# Minibinder substitutions against the tRNA-binding domain of Chlorobium limicola methionine–tRNA ligase

The target is the tRNA-binding domain of methionine–tRNA ligase from Chlorobium limicola.

Target sequence: DFLKVDLRVATVLGAEKVKKAGKLLKLQLKVGTEARQVLAGIAQFYSPEEMVGKQVVLVANLAERTIRGEISQGMILAVEGADGRLCVVEPVGDEINGQQIQ

Starting binder: MSFKELMREFLRHVDAGDERGAKRVSNEFYAAAARSEADDRMARAHNRYVNALKNPEDYSPEEREAARREYERVAQ

Here is the predicted structure of the unmutated complex.
């Protein structure tokens, strides 16, 4: 049986670099009324400052993991472009925090 | 607990050099921010100061002090 992927719009409340893990940002996400911490391998392309306030797409039903000593409660979606850059997937239009993507 | 109270508790732990306490209160801060429908200005100010504390190579002492003052001002 395959698990149904639960995709949600989340708002970045906070972002910081992960010590001794130069490719990772630690993100504090708002998903509905819930906070989630997620690690994302986007630090080479996004600063903490430019991430705060963004809406992103969260895979909300993943098992919790520990990565480089930090807890990660999901993952955000990103697309690798032709030039090798990662681009975070963002919804277009009105902000819809916590909504499930269908 | 109010954002003013969370800020004061966070700063108390920072000033005491209590990293575990500061991290715990920071997590509580983001949880409270997630429950709010209000402007996220408080979360941004808190996060900016956290980054200034954790990345001293990226922020001058003046920038770090300014981030702290702004956090204190916004949390009033």
């Amino acid at each position: 049986d395959f698990l149904k992927v639960d995709l949600r719009v989340a708002t970045v409340l906070g972002a910081e670099k992960v010590k001794k893990a130069g490719k990772l940002l630690k993100l504090q996400l708002k998903v509905g009324t819930e906070a989630r911490q997620v690690l994302a391998g986007i630090a080479q392309f996004y600063s903490p400052e430019e991430m705060v306030g963004k809406q992103v797409v969260l895979v909300a039903n993943l098992a919790e993991r520990t990565i480089r000593g930090e807890i990660s409660q999901g993952m955000i979606l990103a697309v690798e472009g032709a030039d090798g850059r990662l681009c975070v997937v963002e919804p277009v239009g009105d902000e819809i925090n916590g909504q499930q993507i269908q | 607990m109010s954002f003013k109270e969370l800020m004061r508790e966070f700063l108390r732990h920072v000033d005491a050099g209590d990293e575990r306490g500061a991290k715990r209160v920071s997590n509580e801060f983001y949880a409270a921010a997630a429950r709010s429908e209000a402007d996220d200005r408080m979360a941004r100010a808190h996060n900016r100061y956290v980054n200034a504390l954790k990345n001293p190579e990226d922020y001058s002492p003046e920038e770090r002090e300014a981030a702290r003052r702004e956090y204190e001002r916004v949390a009033q």

All structures and binding changes here are computed predictions, not experimental observations.

## Helices 2 and 3 along the target's strands

Design 1 makes Y30N, D40K and R44L, and its predicted binding outlook is much worse than the starting baseline's. In the baseline, binder Tyr30 rests against target Leu13, Gly14 and Gln28, while Arg44 lies on target Val52. The variant has no reliable pose. Trading a broad ring for a small amide could cost packing, but the three substitutions cannot be separated.

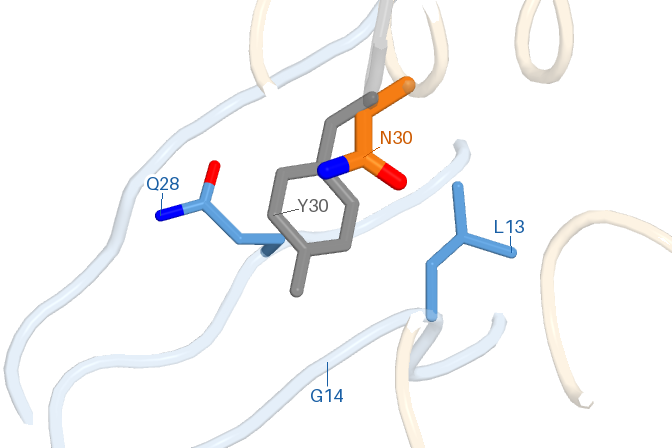
Y30N beside target Leu13, Gly14 and Gln28, with the old side chain gray, the new one orange and target residues blue. The close-ups each come from a single predicted structure, whose polar contacts are dashed; the text follows the consensus of the predictions, so the two can differ.

Carrying G21A and N55T, design 2 is predicted to bind more strongly and becomes the baseline. Binder position 21 stays off the target, and 55 still only grazes target Lys17. Elsewhere, binder Ala33 settles on target Leu13, and the hydrogen bond to target Lys30 passes from Ser36 to the backbone of Ala34. Alanine favors helices more than glycine does, so it may steady helix 2.

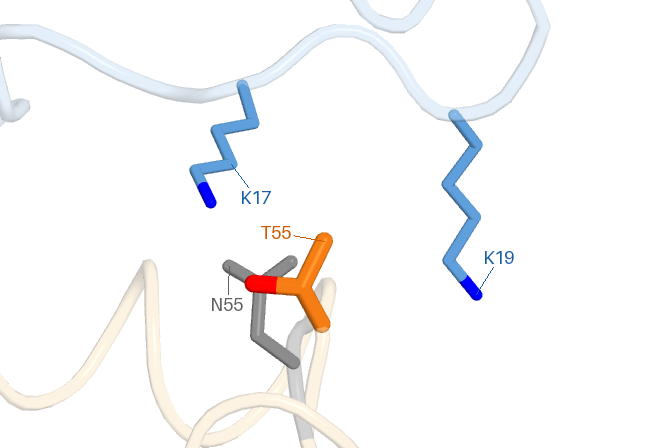
N55T near target Lys17 and Lys19.

For A34Y, V50Y and K54E in design 3, the computed change in binding is a large decrease. No dependable pose emerges. Binder Ala34 had been nestled against target Lys30, Glu34 and Ala35, where a tyrosine may not fit. K54E also turns a salt-bridge partner of target Glu16 into a like charge.

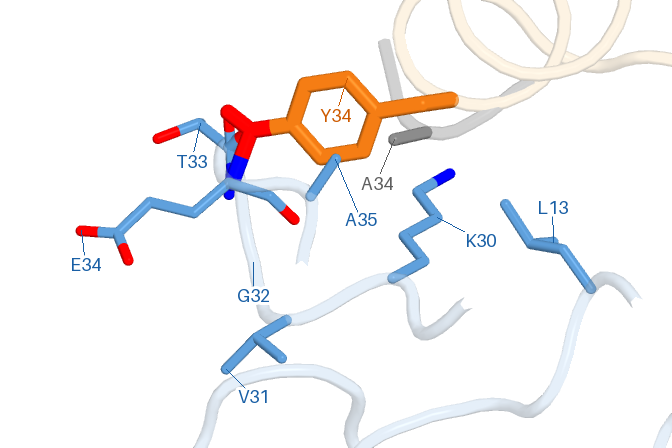
A34Y with target Leu13 and the stretch from Lys30 to Ala35.

With Y30L, A34S and A43R, design 4 has a far poorer predicted outlook. The model cannot place it confidently. It removes the binder's Tyr30 ring, makes position 34 more polar and puts a charge near hydrophobic target Leu13, any of which could hurt.

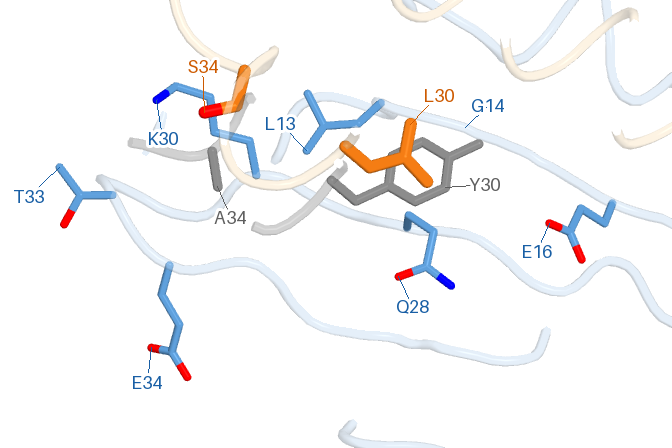
Y30L and A34S laid onto the earlier design's pose, near target Leu13, Gly14, Gln28 and Lys30.

Design 5, carrying D40K, A43L and R44K, is expected to be a stronger binder and takes over as baseline. Binder Ala43 hardly reached target Leu13, whereas leucine packs against it, a plausible hydrophobic gain. Lys44 stays on target Val52 but lacks the arginine's hydrogen bond to that backbone. Lys40 makes no steady contact.

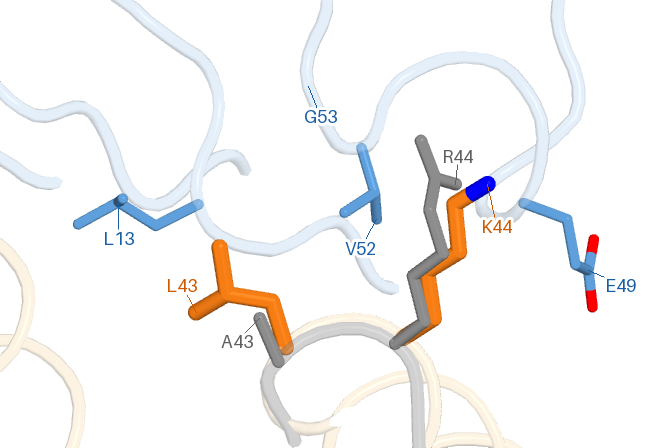
R44K and A43L with target Leu13, Glu49, Val52 and Gly53.

Predicted binding drops sharply with A34Q, N47R and V50K in design 6. Binder Asn47 had hydrogen-bonded to the target's Ala15 backbone and touched Val52. All three replacements are longer and might crowd the interface, though without a trustworthy pose that is a guess.

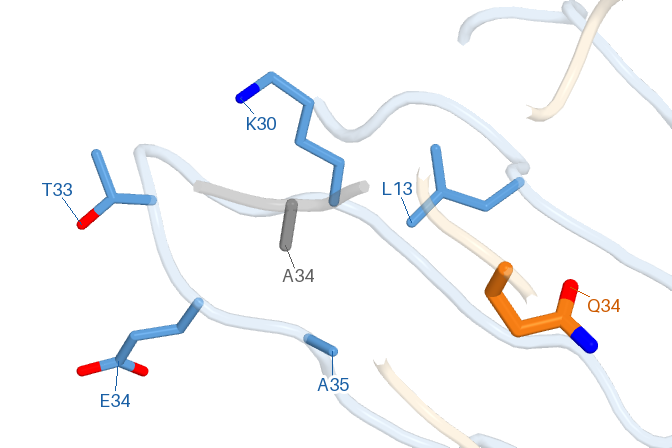
A34Q laid onto the earlier design's pose, near target Lys30, Glu34 and Ala35.

## Around the target's Leu13 and Val52

Design 7 combines A33G, K40F and Y59F, and the computed outlook is strongly negative. Binder Phe40 gains packing on target Thr11, Leu13 and Gly53. However, Gly33 retains little of alanine's contact with Leu13, Phe59 cannot hydrogen-bond to target Glu49, and binder Ala34 lifts off target Glu34 and Ala35. Loosening helix 2 may cost more than the new ring offers.

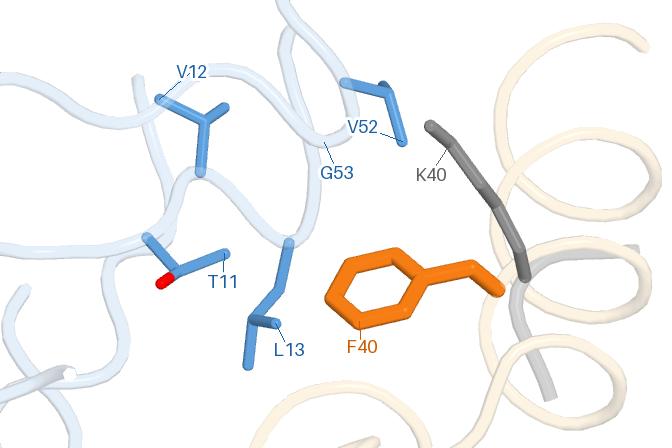
K40F beside target Thr11, Leu13, Val52 and Gly53.

Carrying Y30F, K40Y and L43Y, design 8 is modelled as a much weaker binder. Binder Phe30 keeps the tyrosine's packing partners, Tyr40 reaches target Val52 and Gly53, and Tyr43 covers Leu13 and Val52. Meanwhile, binder Lys44 leaves Val52 and Asn51 leaves target Pro48. The added rings may shift helix 3, but the contacts don't clearly explain so large a loss.

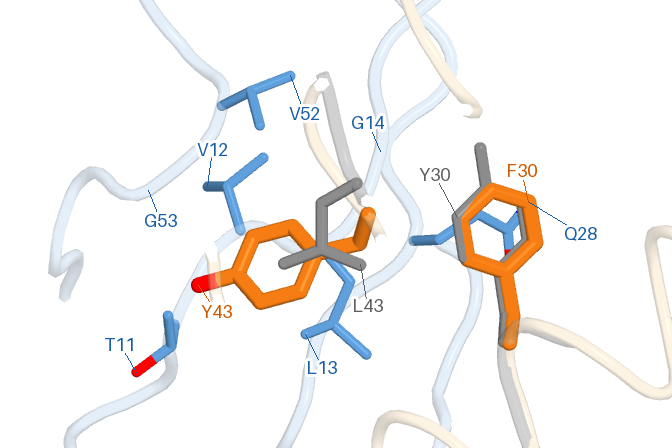
Y30F and L43Y with target Leu13, Gly14, Gln28 and Val52.

F3L, A38V and N47V give design 9 a predicted increase in binding, making it the baseline. Binder Val47 gives up asparagine's hydrogen bond to target Ala15 and packs among Gly14, Pro48, Glu49 and Val52. Binder Leu43 now also reaches Val52, and Arg48 forms a salt bridge with Glu49, while Tyr59's bond to Glu49 and Ala33's packing on Leu13 fade.

A compact nonpolar side chain seems to suit this largely hydrophobic patch. Binder Leu3 and Val38 have no steady target contact, although they could contribute through the fold.

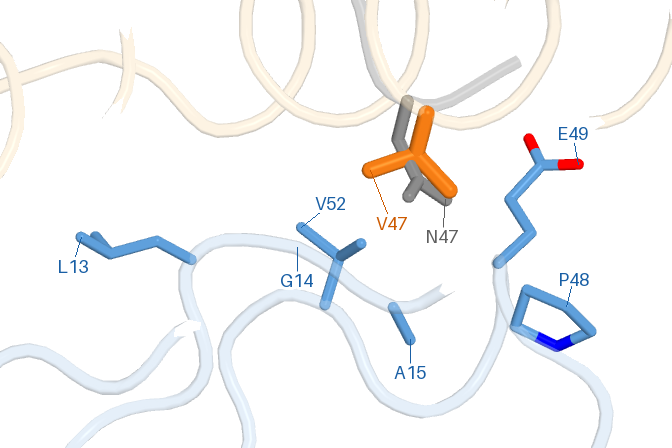
N47V among target Gly14, Ala15, Pro48, Glu49 and Val52.

The modelled outlook for design 10, with A34I, L43F and T55N, is far worse. Binder Ile34 keeps the backbone bond to target Lys30 and adds packing on Leu13 and Lys30, but loses Glu34. Phe43 holds Leu13 without Val52, Asn55 remains peripheral, and binder Arg48 loses its salt bridge. As in design 8, an aromatic at 43 accompanies a predicted loss, hinting that leucine fits better.

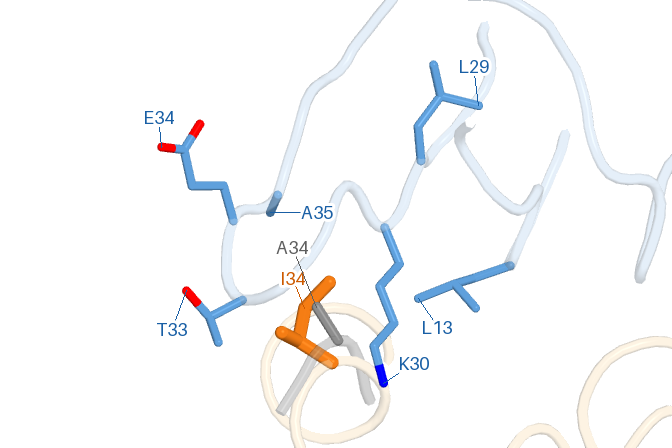
A34I beside target Leu13, Lys30, Glu34 and Ala35.

## The flanks near the target's Lys17, Lys26 and Lys30

Carrying A33V, N51Q and K54Y, design 11 is expected to bind much more weakly. Its pose is unresolved. In the baseline, binder Asn51 hydrogen-bonds to the target backbone at Ala15 and Lys17, and glutamine's extra carbon could spoil that geometry. Binder positions 33 and 54 had only glancing contacts, though their new side chains could also interfere.

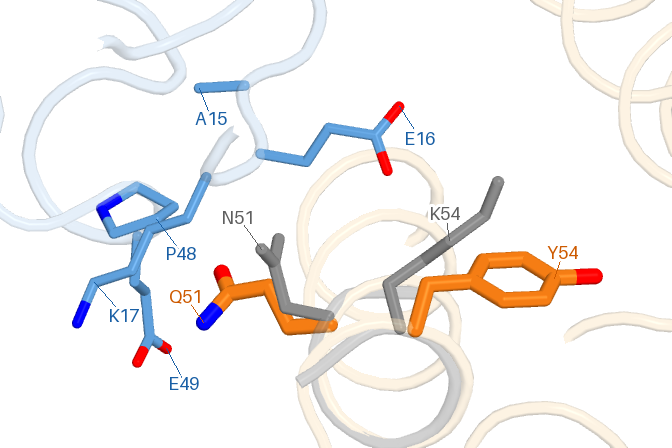
N51Q and K54Y near target Ala15, Glu16, Lys17 and Pro48.

Computed binding falls steeply for Y30R, A34Q and N51D in design 12. There is again no credible pose. The binder's Tyr30 ring, small Ala34 and Asn51 amide all had close target contacts and all go at once, so blame cannot be assigned.

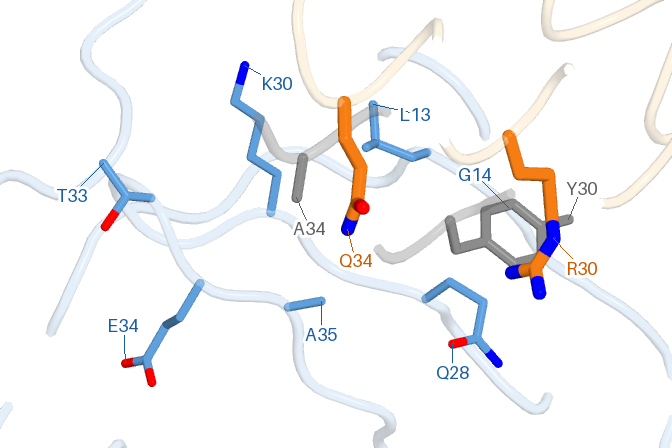
Y30R and A34Q near target Leu13, Gly14, Gln28 and Lys30.

Design 13 makes K23D, D39S and K40E with a roughly neutral predicted outlook, and the baseline stays. Binder Asp23 removes a like-charge pairing with target Lys26 but forms no steady contact of its own. Ser39 is off the target and Glu40 only brushes target Val52, so charge at these edges appears to matter little.

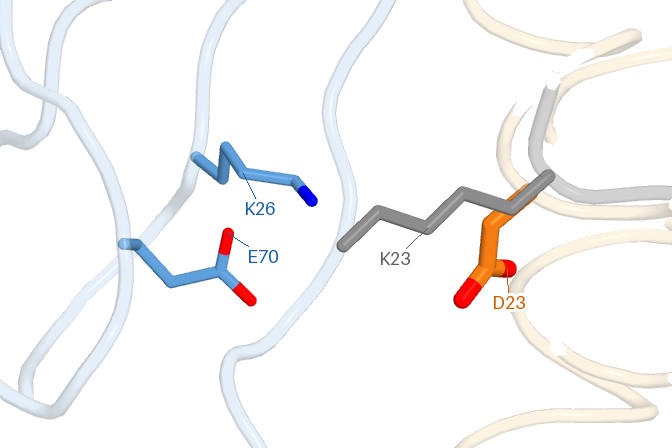
K23D near target Lys26 and Glu70.

With A34I and N51D, design 14 is predicted to be a weaker binder than the baseline. Binder Ile34 packs as in design 10. Asp51 gains a salt bridge to target Lys17, which binder Thr55 now also hydrogen-bonds, but loses the bonds to the target backbone. Aspartate lacks asparagine's hydrogen-bond donor, and the charge pair may be poor compensation, though Ile34 could equally be responsible.

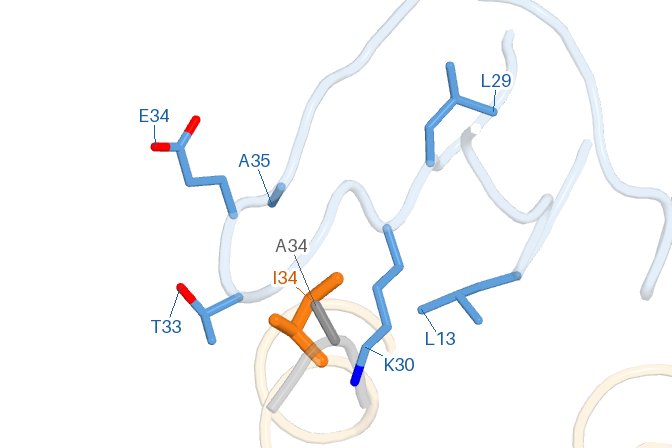
A34I with target Leu13, Lys30, Thr33 and Ala35.

For A34R and K40E in design 15, the predicted change is a large decrease. Binder Arg34 keeps the backbone bond to target Lys30 and adds one to Thr33's backbone, but no longer packs on Glu34. Target Glu49 loses its salt bridge with binder Arg48 and bonds to Tyr59 instead. Glu40 remains marginal and was tolerated in design 13, so suspicion falls on the arginine.

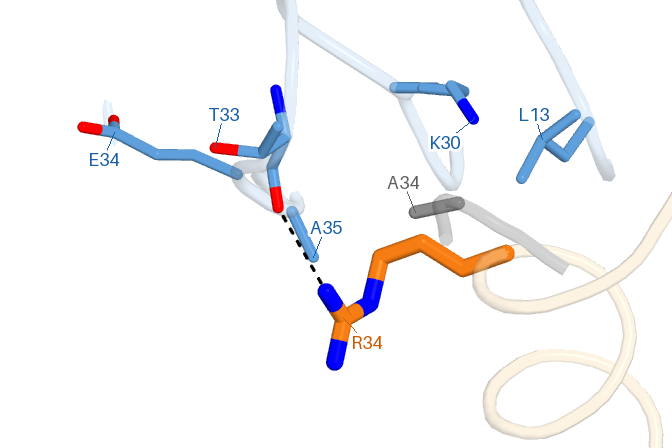
A34R beside target Lys30, Thr33, Glu34 and Ala35.

Design 16 introduces A33D, A34N and V47T, and its computed outlook is much poorer. Binder Asp33 only skims the target, and Asn34 holds none of alanine's contacts. Thr47 restores a hydrogen bond to target Ala15 but loses Gly14, while binder Asn51 slips off target Glu16. Aspartate and asparagine are weak helix formers, so the end of helix 2 may be fraying.

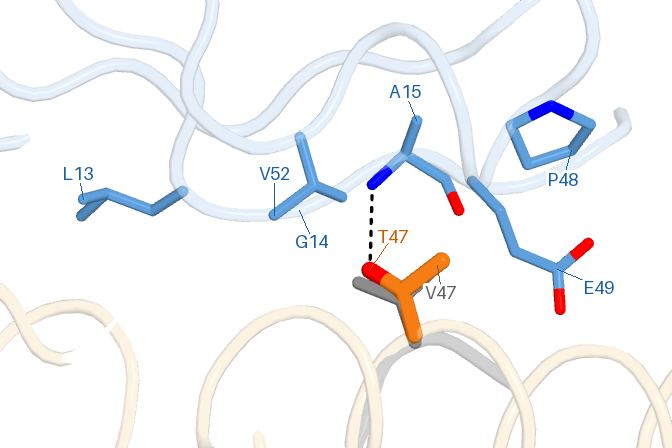
V47T among target Gly14, Ala15, Pro48, Glu49 and Val52.

Carrying A33K and K54L, design 17 is expected to bind about as well as the baseline and is not kept. Binder Lys33 packs on target Leu13, while Leu54 lies against target Glu16 and makes a backbone hydrogen bond to Lys19. Binder Asn51 loses its own packing on Glu16, so the gains and loss may cancel.

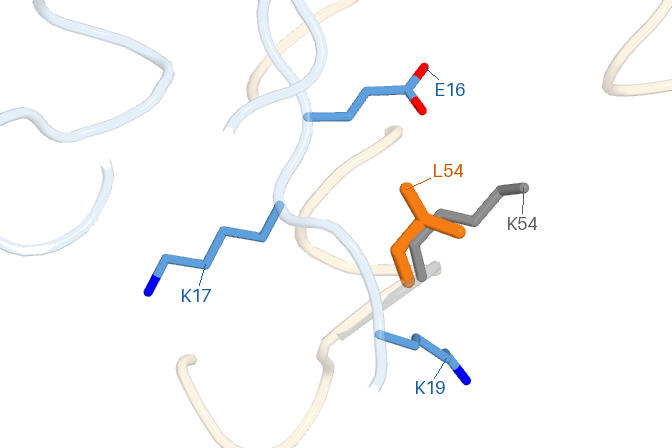
K54L near target Glu16, Lys17 and Lys19.

## The whole interface

The best overall is design 9, which carries F3L, G21A, A38V, D40K, A43L, R44K, N47V and N55T. It has a confidently modelled interface and is predicted to bind far better than the start.

Final binder: MSLKELMREFLRHVDAGDERAAKRVSNEFYAAAARSEVDKRMLKAHVRYVNALKTPEDYSPEEREAARREYERVAQ

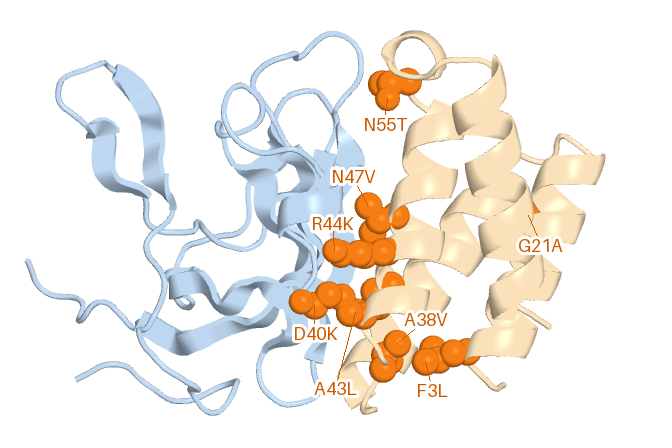
The final complex, with the target pale blue, the binder pale orange and side chains that differ from the start as orange spheres.

The predictions favor moderately sized hydrophobic residues on binder helix 3: Leu43 across target Leu13 and Val52, and Val47 among Gly14, Pro48, Glu49 and Val52. On helix 2, they favor Tyr30 over target Leu13, Gly14 and Gln28, and a small Ala34 whose backbone bonds to target Lys30. Every design replacing Tyr30 or Ala34 is predicted to bind worse, though neither was changed alone.

The favored polar contacts are binder Asn51's amide against the target backbone at Ala15 and Lys17, plus salt bridges from binder Arg48 to target Glu49 and binder Asp58 to target Lys17. Binder positions 23, 39 and 54 look more forgiving, and 40 accepts either charge.

The predictions argue against larger or polar residues at binder position 34, aromatics at 40 and 43, helix-weakening residues at 33, and giving up the Asn51 amide, even when the substitution adds a contact.